The surface that the binder covers on its target, a nucleotidyltransferase, is built mostly from helices, joined by a loop. Its middle is greasy, lined with leucine, isoleucine and valine, while lysine, arginine, histidine and aspartate supply charge and polarity around it. Every structure and every verdict here is computed; nobody has measured binding.

Target sequence: MPEKSPVLYLEDILDSIEKIQKYLGDSSFDEFLENEMLIDAVIRNLEVIGEAAGHIAPEIRVKYPEIEWKKIVGLRNILIHDYSGIDLDIVWDVIKYRLNPLETNVRQVLKEEKSHEG

The binder is a small protein of four helices. Helices 1, 2 and 4 supply nearly all of its contacts.

Starting binder sequence: DLRELFEQLSPSQRKLVYAISLLAFFGYDPEDIIEILDSNNDDVDDDLIEAALEFYEYYLEEFA

A model of the two together, with the target as the first chain:
């Protein structure tokens, strides 16, 4: 039952989003660029988000088309090969300004899926 | 196999695919992605951006 439930995977997604936000803290862009450990931690958590999303059953995903499930899984598959060429300006802008909408959507999905499990 | 396909890309093409993948993940639509990549004052022309977007869409259909 827990193995088939999306709740644990949705919680993993939220946990990884929250970790990115916590690790980033009040860092400036220049501080981010100079901190290889922070960069790796951010990228790792983006991979974890994609991995967790990939475990959620297609029957669940079709209920929530506002989340770009395929693109979330797709980014993880690209990141695991070699991210040395990734544009850190774009990573920074996305995690600073776009991560919150994703969190809001995933949190709503989690709420609805928990209500079905009682 | 996906590694081999990705390794055939030039460094400039890889950089664009990473950027496209990241922007798409966070909900940017293709028109916004093109505009963002164009506005960065790089030596990247529209044909290169569109080719990278086509590669990404192909990749997404085949491997995601």
């Amino acid at each position: 039952m827990p193995e088939k439930s999306p709740v644990l995977y949705l919680e993993d997604i939220l946990d990884s989003i929250e970790k990115i936000q916590k690790y980033l803290g009040d860092s400036s862009f220049d501080e981010f660029l100079e901190n290889e450990m922070l960069i790796d931690a951010v990228i790792r958590n983006l991979e974890v988000i994609g991995e967790a999303a990939g475990h959620i059953a297609p029957e669940i995903r079709v209920k929530y088309p506002e989340i770009e499930w395929k693109k979330i899984v797709g980014l993880r598959n690209i990141l695991i090969h070699d991210y040395s060429g990734i544009d850190l300006d774009i990573v920074w802008d996305v995690i600073k300004y776009r991560l919150n909408p994703l969190e809001t959507n995933v949190r709503q999905v989690l709420k609805e899926e928990k209500s079905h499990e009682g | 196999d996906l590694r081999e396909l990705f390794e055939q890309l030039s460094p400039s093409q890889r950089k664009l695919v990473y950027a496209i993948s990241l922007l798409a993940f966070f909900g940017y639509d293709p028109e916004d992605i093109i505009e963002i990549l164009d506005s960065n004052n790089d030596d990247v022309d529209d044909d290169l951006i569109e080719a990278a977007l086509e590669f990404y869409e192909y990749y997404l259909e085949e491997f995601a």

This is the first working design. Each variant is compared with the working design of the moment, and replaces it only if it is predicted to do better.

Consider Y18T/Y56E. Tyr18, on the binder's helix 2, lies against the target's Ile78, Tyr83, Gly85 and Ile86, and its side chain hydrogen-bonds to the backbone of Asp82. Tyr56, on helix 4, also rests on Ile78. Does the pair raise, lower or preserve binding to the target?

Result: it is predicted to lower it. The model finds no reliable placement for either new residue, so there are no new contacts to read. Both substitutions remove an aromatic ring near Ile78, which may be the cost, but the two are not separated. The working design stays.

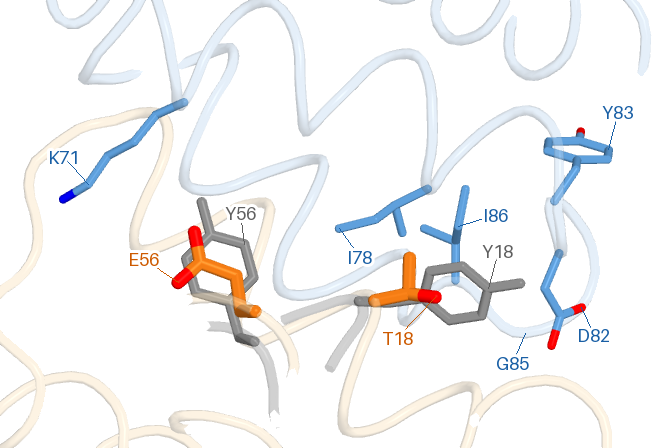
Close-up of Y18T/Y56E, with the old side chains gray, the new ones orange, and the target's Ile78, Asp82, Tyr83, Gly85 and Ile86 among the residues in blue. Dashes in these pictures mark polar contacts in a single prediction; some don't hold up in repeat predictions, and the text doesn't count them.

We are trying to decide which designs to keep, so should the A64V variant bind the target worse than the working design? Ala64 is the binder's last residue, in the loop after helix 4, and only grazes the target's Lys70 and Gly74.

Result: no, it is predicted to bind far better. Val64 now sits firmly against Lys70, Val73 and Gly74, and the neighbouring Leu60 gains a hydrogen bond from its own backbone to Lys70. Probably the larger greasy side chain covers surface that alanine is too short to reach. A64V is carried forward.

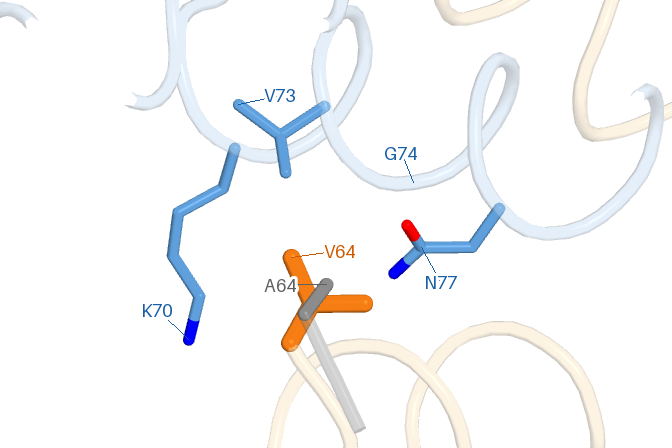
Close-up of A64V beside the target's Lys70, Val73, Gly74 and Asn77.

How does F25V/Y59W alter the way the binder recognises the target? Phe25, on helix 2, touches the target's Leu46, Ile49, Ile72, Leu75 and Leu102. Tyr59, on helix 4, lies on Gly74 and Ile78, and its side chain hydrogen-bonds to the backbone of Gly74.

Result: recognition is predicted to worsen. Val25 keeps Ile72 and Leu75 and meets Lys71, but gives up the other three. Trp59 still covers Gly74 and Ile78 and adds Asn77, without the hydrogen bond. Either change could be responsible, and the contacts cannot say which. The working design stays.

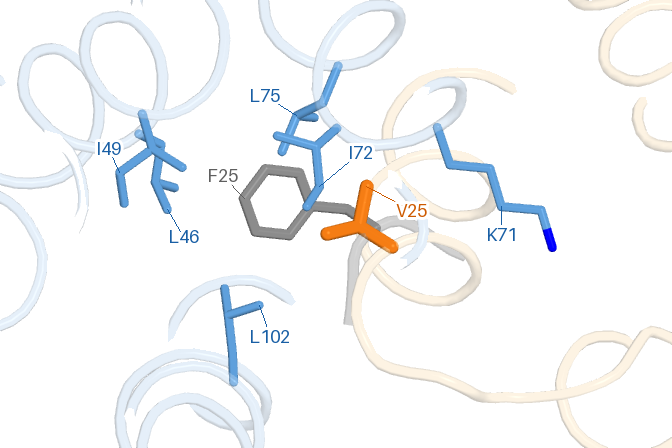
Close-up of F25V, with the target's Leu46, Ile49, Lys71, Ile72, Leu75 and Leu102.

Consider F26L. Phe26, on helix 2, is in contact with the target's Leu46, Val94, Arg98 and Leu99, and its backbone hydrogen-bonds to Arg98. Does the substitution raise, lower or preserve binding?

Result: it is predicted to lower it by a wide margin. Leu26 touches only Asp93 and Val94. Leucine is greasy too, so the likely loss is the size and flat face of the aromatic ring. The working design stays.

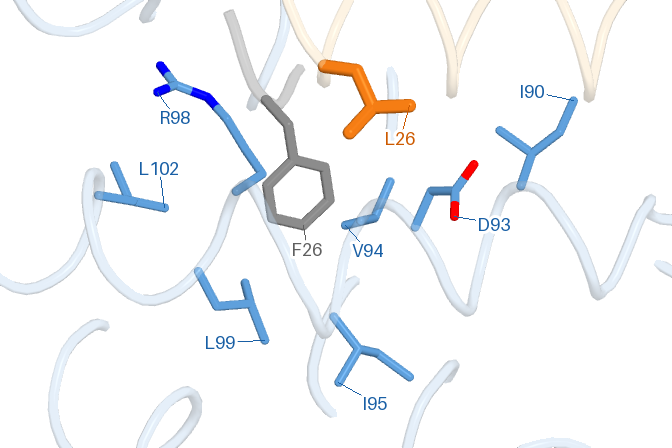
Close-up of F26L, with the target's Asp93, Val94, Arg98, Leu99 and Leu102 among the residues shown.

Should the S21A variant bind the target worse than the working design, or is it one to keep? Ser21, on helix 2, makes only slight contact with the target's Gly74, Leu75 and Ile78.

Result: neither; it is predicted to bind about as well. Ala21 still brushes Leu75 and Ile78. The two side chains are similarly small, and the serine makes no hydrogen bond to the target, so little seems to be at stake. With no gain, the working design stays.

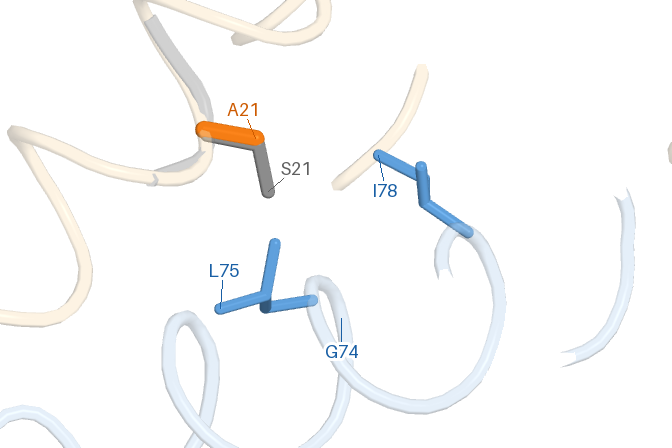
Close-up of S21A near the target's Gly74, Leu75 and Ile78.

How does L2F alter the way the binder recognises the target? Leu2, near the start of helix 1, rests on the target's Asn77 and His81.

Result: recognition is predicted to worsen. Phe2 holds His81 and reaches Ile78, but leaves Asn77. Meanwhile the binder's Phe6 loses Ile78 and Tyr18 loses its hydrogen bond with Asp82. Perhaps the bulkier ring crowds its neighbours. The working design stays.

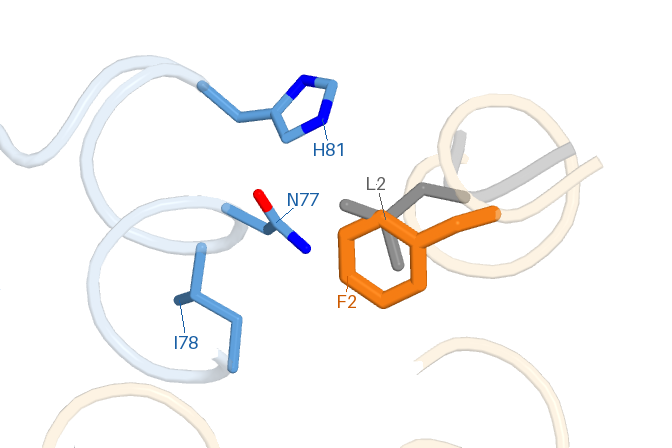
Close-up of L2F, with the target's Asn77, Ile78 and His81.

Consider R3Q/V64A. Arg3, on helix 1, sits against the target's His81; Val64 covers Lys70, Val73 and Gly74. Does the pair raise, lower or preserve binding?

Result: it is predicted to lower it by a wide margin. Gln3 still meets His81, while Ala64 only skims Lys70 and Gly74, and Leu60 loses its backbone hydrogen bond to Lys70. The shrunken contact at position 64 is a plausible cause, though the change at Arg3 may contribute. The working design stays.

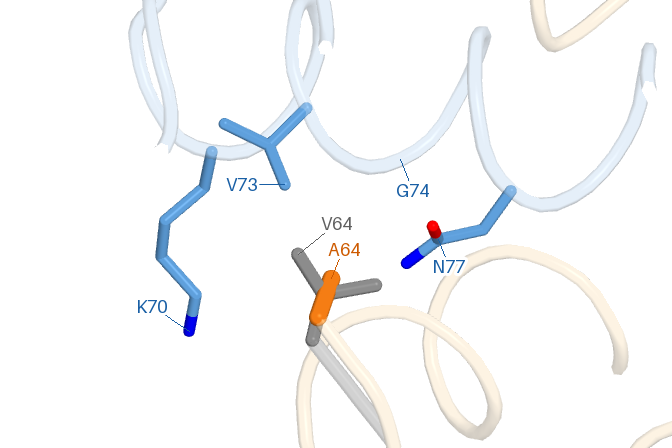
Close-up of V64A, with the target's Lys70, Val73, Gly74 and Asn77.

On the question of which designs to keep, should the A24V/L37V variant bind the target worse than the working design? Ala24, on helix 2, touches the target's Lys71. Leu37, on helix 3, comes only lightly near Ile90.

Result: yes, worse, by prediction. Val24 stays on Lys71 and Val37 has no lasting contact. Elsewhere, Phe6 shifts from Ile78 to His81, and Tyr18 loses Asp82. The pair is untangled by nothing here, and the direct contacts offer no clear reason. The working design stays.

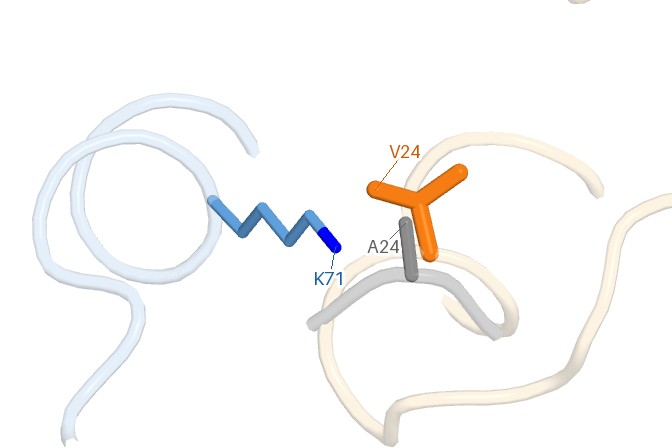
Close-up of A24V beside the target's Lys71.

How does F6K alter the way the binder recognises the target? Phe6, on helix 1, lies on the target's Ile78.

Result: recognition is predicted to worsen. The side chain of Lys6 hydrogen-bonds to the backbone of Ile78, but the greasy contact is gone, as are Arg3's contact with His81 and Tyr18's with Asp82. A charged side chain is probably a poor substitute for a ring beside isoleucine. The working design stays.

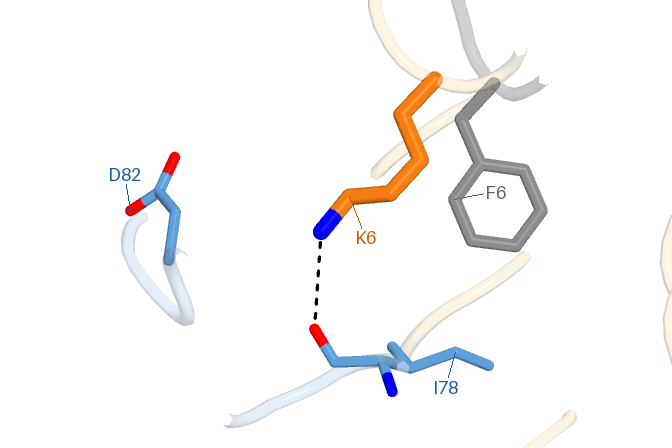
Close-up of F6K, with the target's Ile78 and Asp82.

Consider K15N. Lys15, on helix 2, makes faint contact with the target's Gly85. Does the substitution raise, lower or preserve binding?

Result: it is predicted to lower it. Asn15 actually touches Gly85 more firmly, so the contacts do not explain the loss. One possibility is the missing positive charge, since the target carries aspartates at 82 and 87. The working design stays.

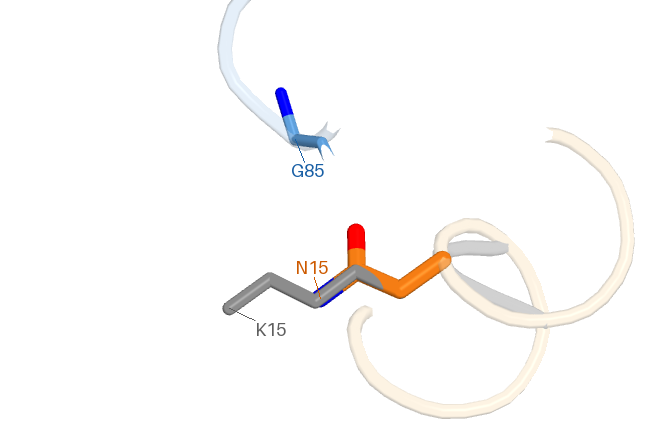
Close-up of K15N beside the target's Gly85.

Is Y18I a variant to drop, because it should bind the target worse than the working design? Tyr18 now touches the target's Ile78, Asp82 and Gly85 and hydrogen-bonds with Asp82.

Result: it is predicted to bind about the same. Ile18 lies against Tyr83 and Ile86 instead, and Lys15 settles on Gly85. Greasy contact seems able to make up for the lost ring and hydrogen bond. With no gain, the working design stays.

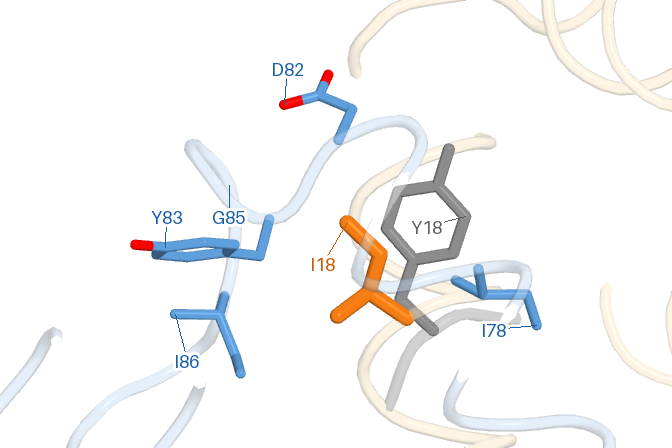
Close-up of Y18I, with the target's Ile78, Asp82, Tyr83, Gly85 and Ile86.

How does F25W alter the way the binder recognises the target? Phe25 still touches the target's Leu46, Ile49, Ile72, Leu75 and Leu102.

Result: recognition is predicted to worsen greatly. The model cannot place Trp25 with any confidence. Tryptophan is larger than phenylalanine, and this spot may lack room for it. The working design stays.

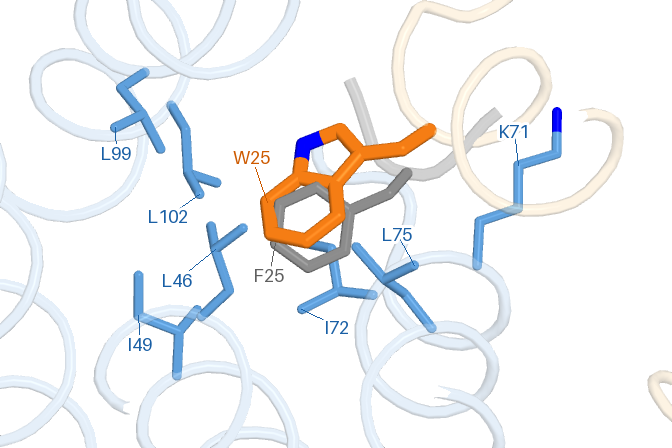
Close-up of F25W, with the target's Leu46, Ile49, Ile72, Leu75 and Leu102 among the residues shown.

Consider F26V. Phe26 contacts the target's Leu46, Val94, Arg98 and Leu99, with its backbone hydrogen-bonded to Arg98. Does valine here raise, lower or preserve binding?

Result: it is predicted to lower it by a wide margin, and the predicted position of Val26 is not dependable. As with leucine here, the replacement is greasy but smaller and without a ring, which is the likely problem. The working design stays.

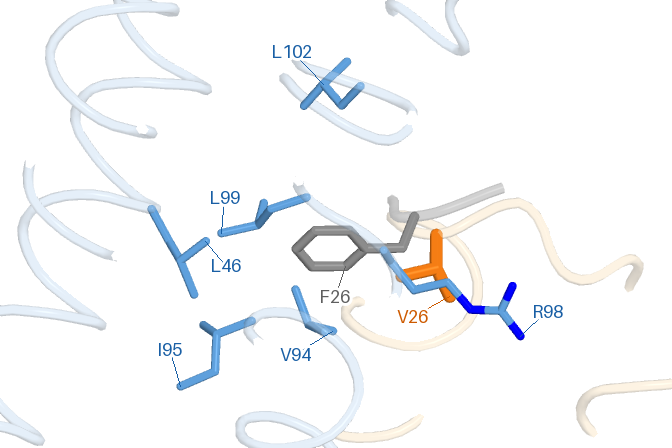
Close-up of F26V, with the target's Leu46, Val94, Arg98, Leu99 and Leu102 among the residues shown.

Keep or discard: should the F6Y/F63M variant bind the target worse than the working design? Phe6 lies on the target's Ile78, and Phe63, on helix 4, comes just within reach of Asn77.

Result: yes, far worse, by prediction. Neither new side chain has a trustworthy placement. Tyrosine adds a polar group beside a greasy isoleucine, which may hurt, but Met63 arrives at the same time and the blame cannot be divided. The working design stays.

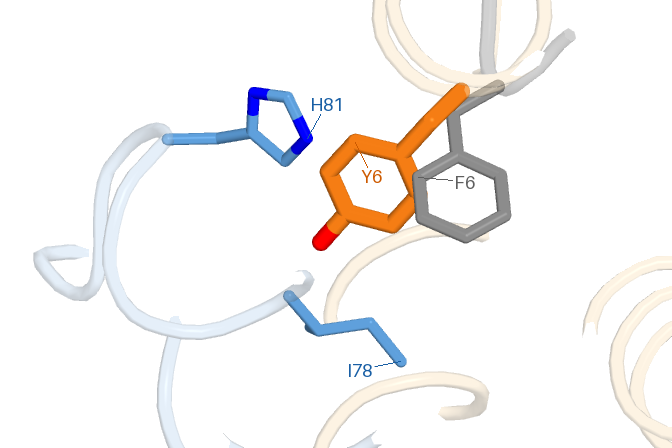
Close-up of F6Y, with the target's Ile78 and His81.

How does L60H alter the way the binder recognises the target? Leu60, on helix 4, covers the target's Lys70 and Lys71, and its backbone hydrogen-bonds to Lys70.

Result: recognition is predicted to worsen greatly, with His60 left in no settled position. Histidine is more polar than leucine and can carry positive charge, a doubtful match for two lysines. The working design stays.

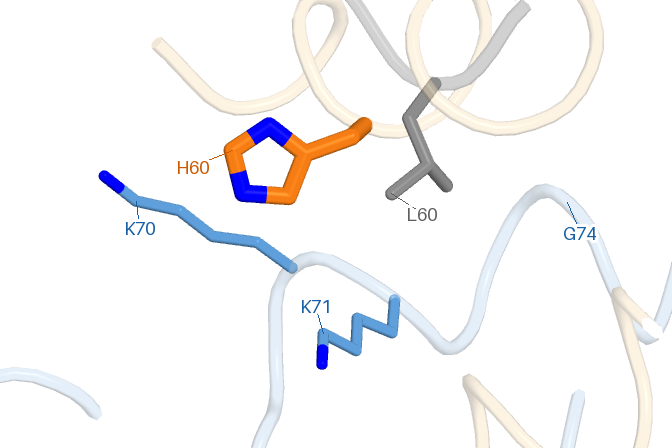
Close-up of L60H, with the target's Lys70, Lys71 and Gly74.

Consider K15Y/Y59H. Lys15 is only loosely near the target's Gly85. Tyr59 lies on Gly74 and Ile78, its side chain hydrogen-bonded to the backbone of Gly74. Does the pair raise, lower or preserve binding?

Result: it is predicted to lower it by a wide margin. The model is unsure where either new residue goes. The variant removes both a positive charge and a large aromatic side chain, and nothing shows which matters more. The working design stays.

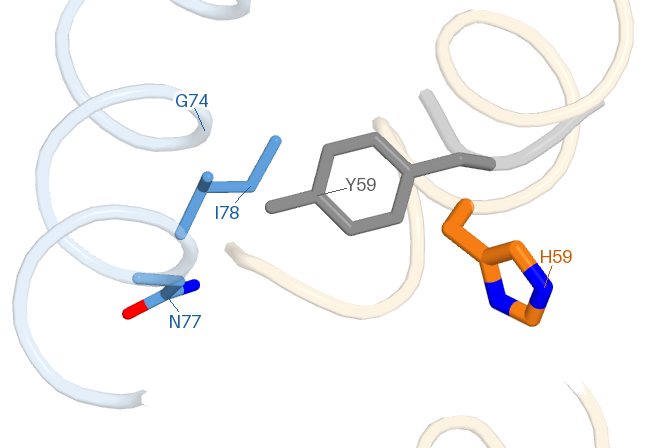
Close-up of Y59H, with the target's Gly74, Asn77 and Ile78.

Would the F25A/E61D variant bind the target worse than the working design, and so be set aside? Phe25 has its five greasy neighbours, Leu46, Ile49, Ile72, Leu75 and Leu102. Glu61, on helix 4, forms a salt bridge with the target's Lys70.

Result: no, it is predicted to bind far better. Ala25 keeps Ile72 and Leu75 and meets Lys71, while Asp61 hardly reaches Lys70. Elsewhere Lys15 meets Asp87, and Tyr28 hydrogen-bonds with Asp93. The direct contacts shrink, so they do not explain the gain, and the pair shares the credit. F25A/E61D is carried forward.

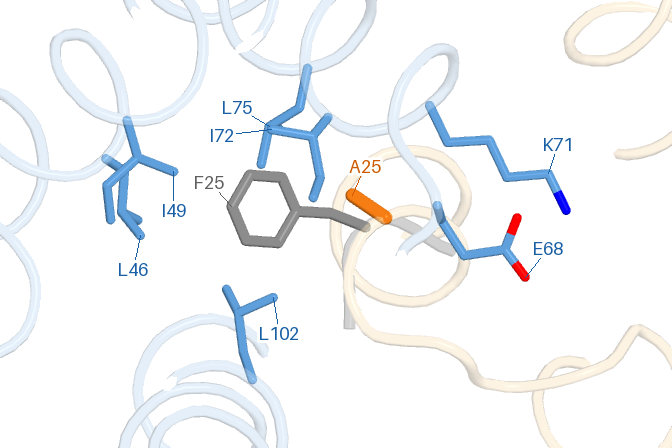
Close-up of F25A, with the target's Leu46, Ile49, Lys71, Ile72, Leu75 and Leu102 among the residues shown.

How does E7D/S21A alter the way the binder recognises the target? Glu7, on helix 1, has no lasting contact with the target, and Ser21 grazes Gly74, Leu75 and Ile78.

Result: recognition is predicted to be unchanged. Asp7 still touches nothing steadily, and Ala21 still brushes Leu75 and Ile78. Glutamate to aspartate keeps the charge, and both changes sit where little contact exists to lose. The working design stays.

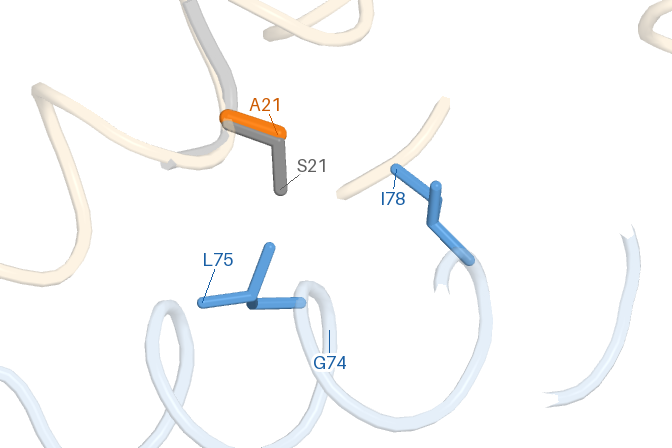
Close-up of S21A, with the target's Gly74, Leu75 and Ile78.

The best design overall is therefore the start with A64V, F25A and E61D, predicted to bind far better than the start itself.

Final binder sequence: DLRELFEQLSPSQRKLVYAISLLAAFGYDPEDIIEILDSNNDDVDDDLIEAALEFYEYYLDEFV

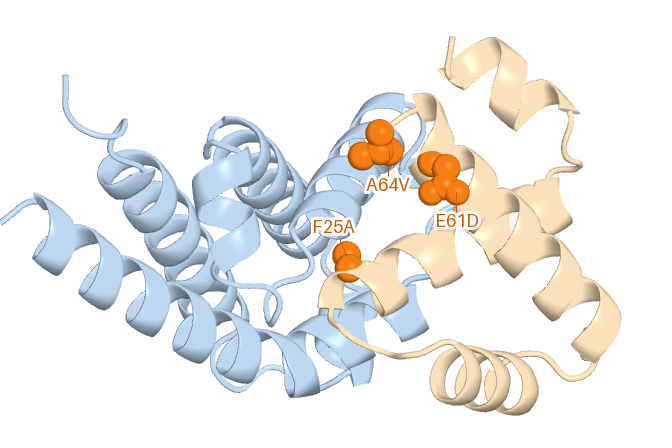
The whole final complex, with the target pale blue, the binder pale orange, and the side chains that differ from the start as orange spheres.

What, then, does this target want from a binder? The predictions favor a greasy face on helix 2, above all a phenylalanine at position 26 against Leu46, Val94, Arg98 and Leu99; leucine and valine both fail there. Position 18 needs bulk that can cover the loop around Gly85, and tyrosine and isoleucine serve equally well. At position 25 tryptophan is best avoided, while alanine appears in the best design; valine fared worse, but only alongside a change at Tyr59, so the ideal size remains open.

On helix 4 and the tail, the predictions favor leucine at 60 and valine at 64, covering the target's Lys70 and its neighbours. Tyrosine at 59 looks worth keeping, though its replacements were never tried alone. On helix 1, leucine at 2 is preferred to phenylalanine, and phenylalanine at 6 to lysine. Lysine at 15 is favored over asparagine, perhaps for its charge near the target's aspartates. Position 21 tolerates serine or alanine. In general, avoid placing polar or charged side chains against Ile78, and do not assume that more contact means better predicted binding: positions 15 and 25 both warn against it.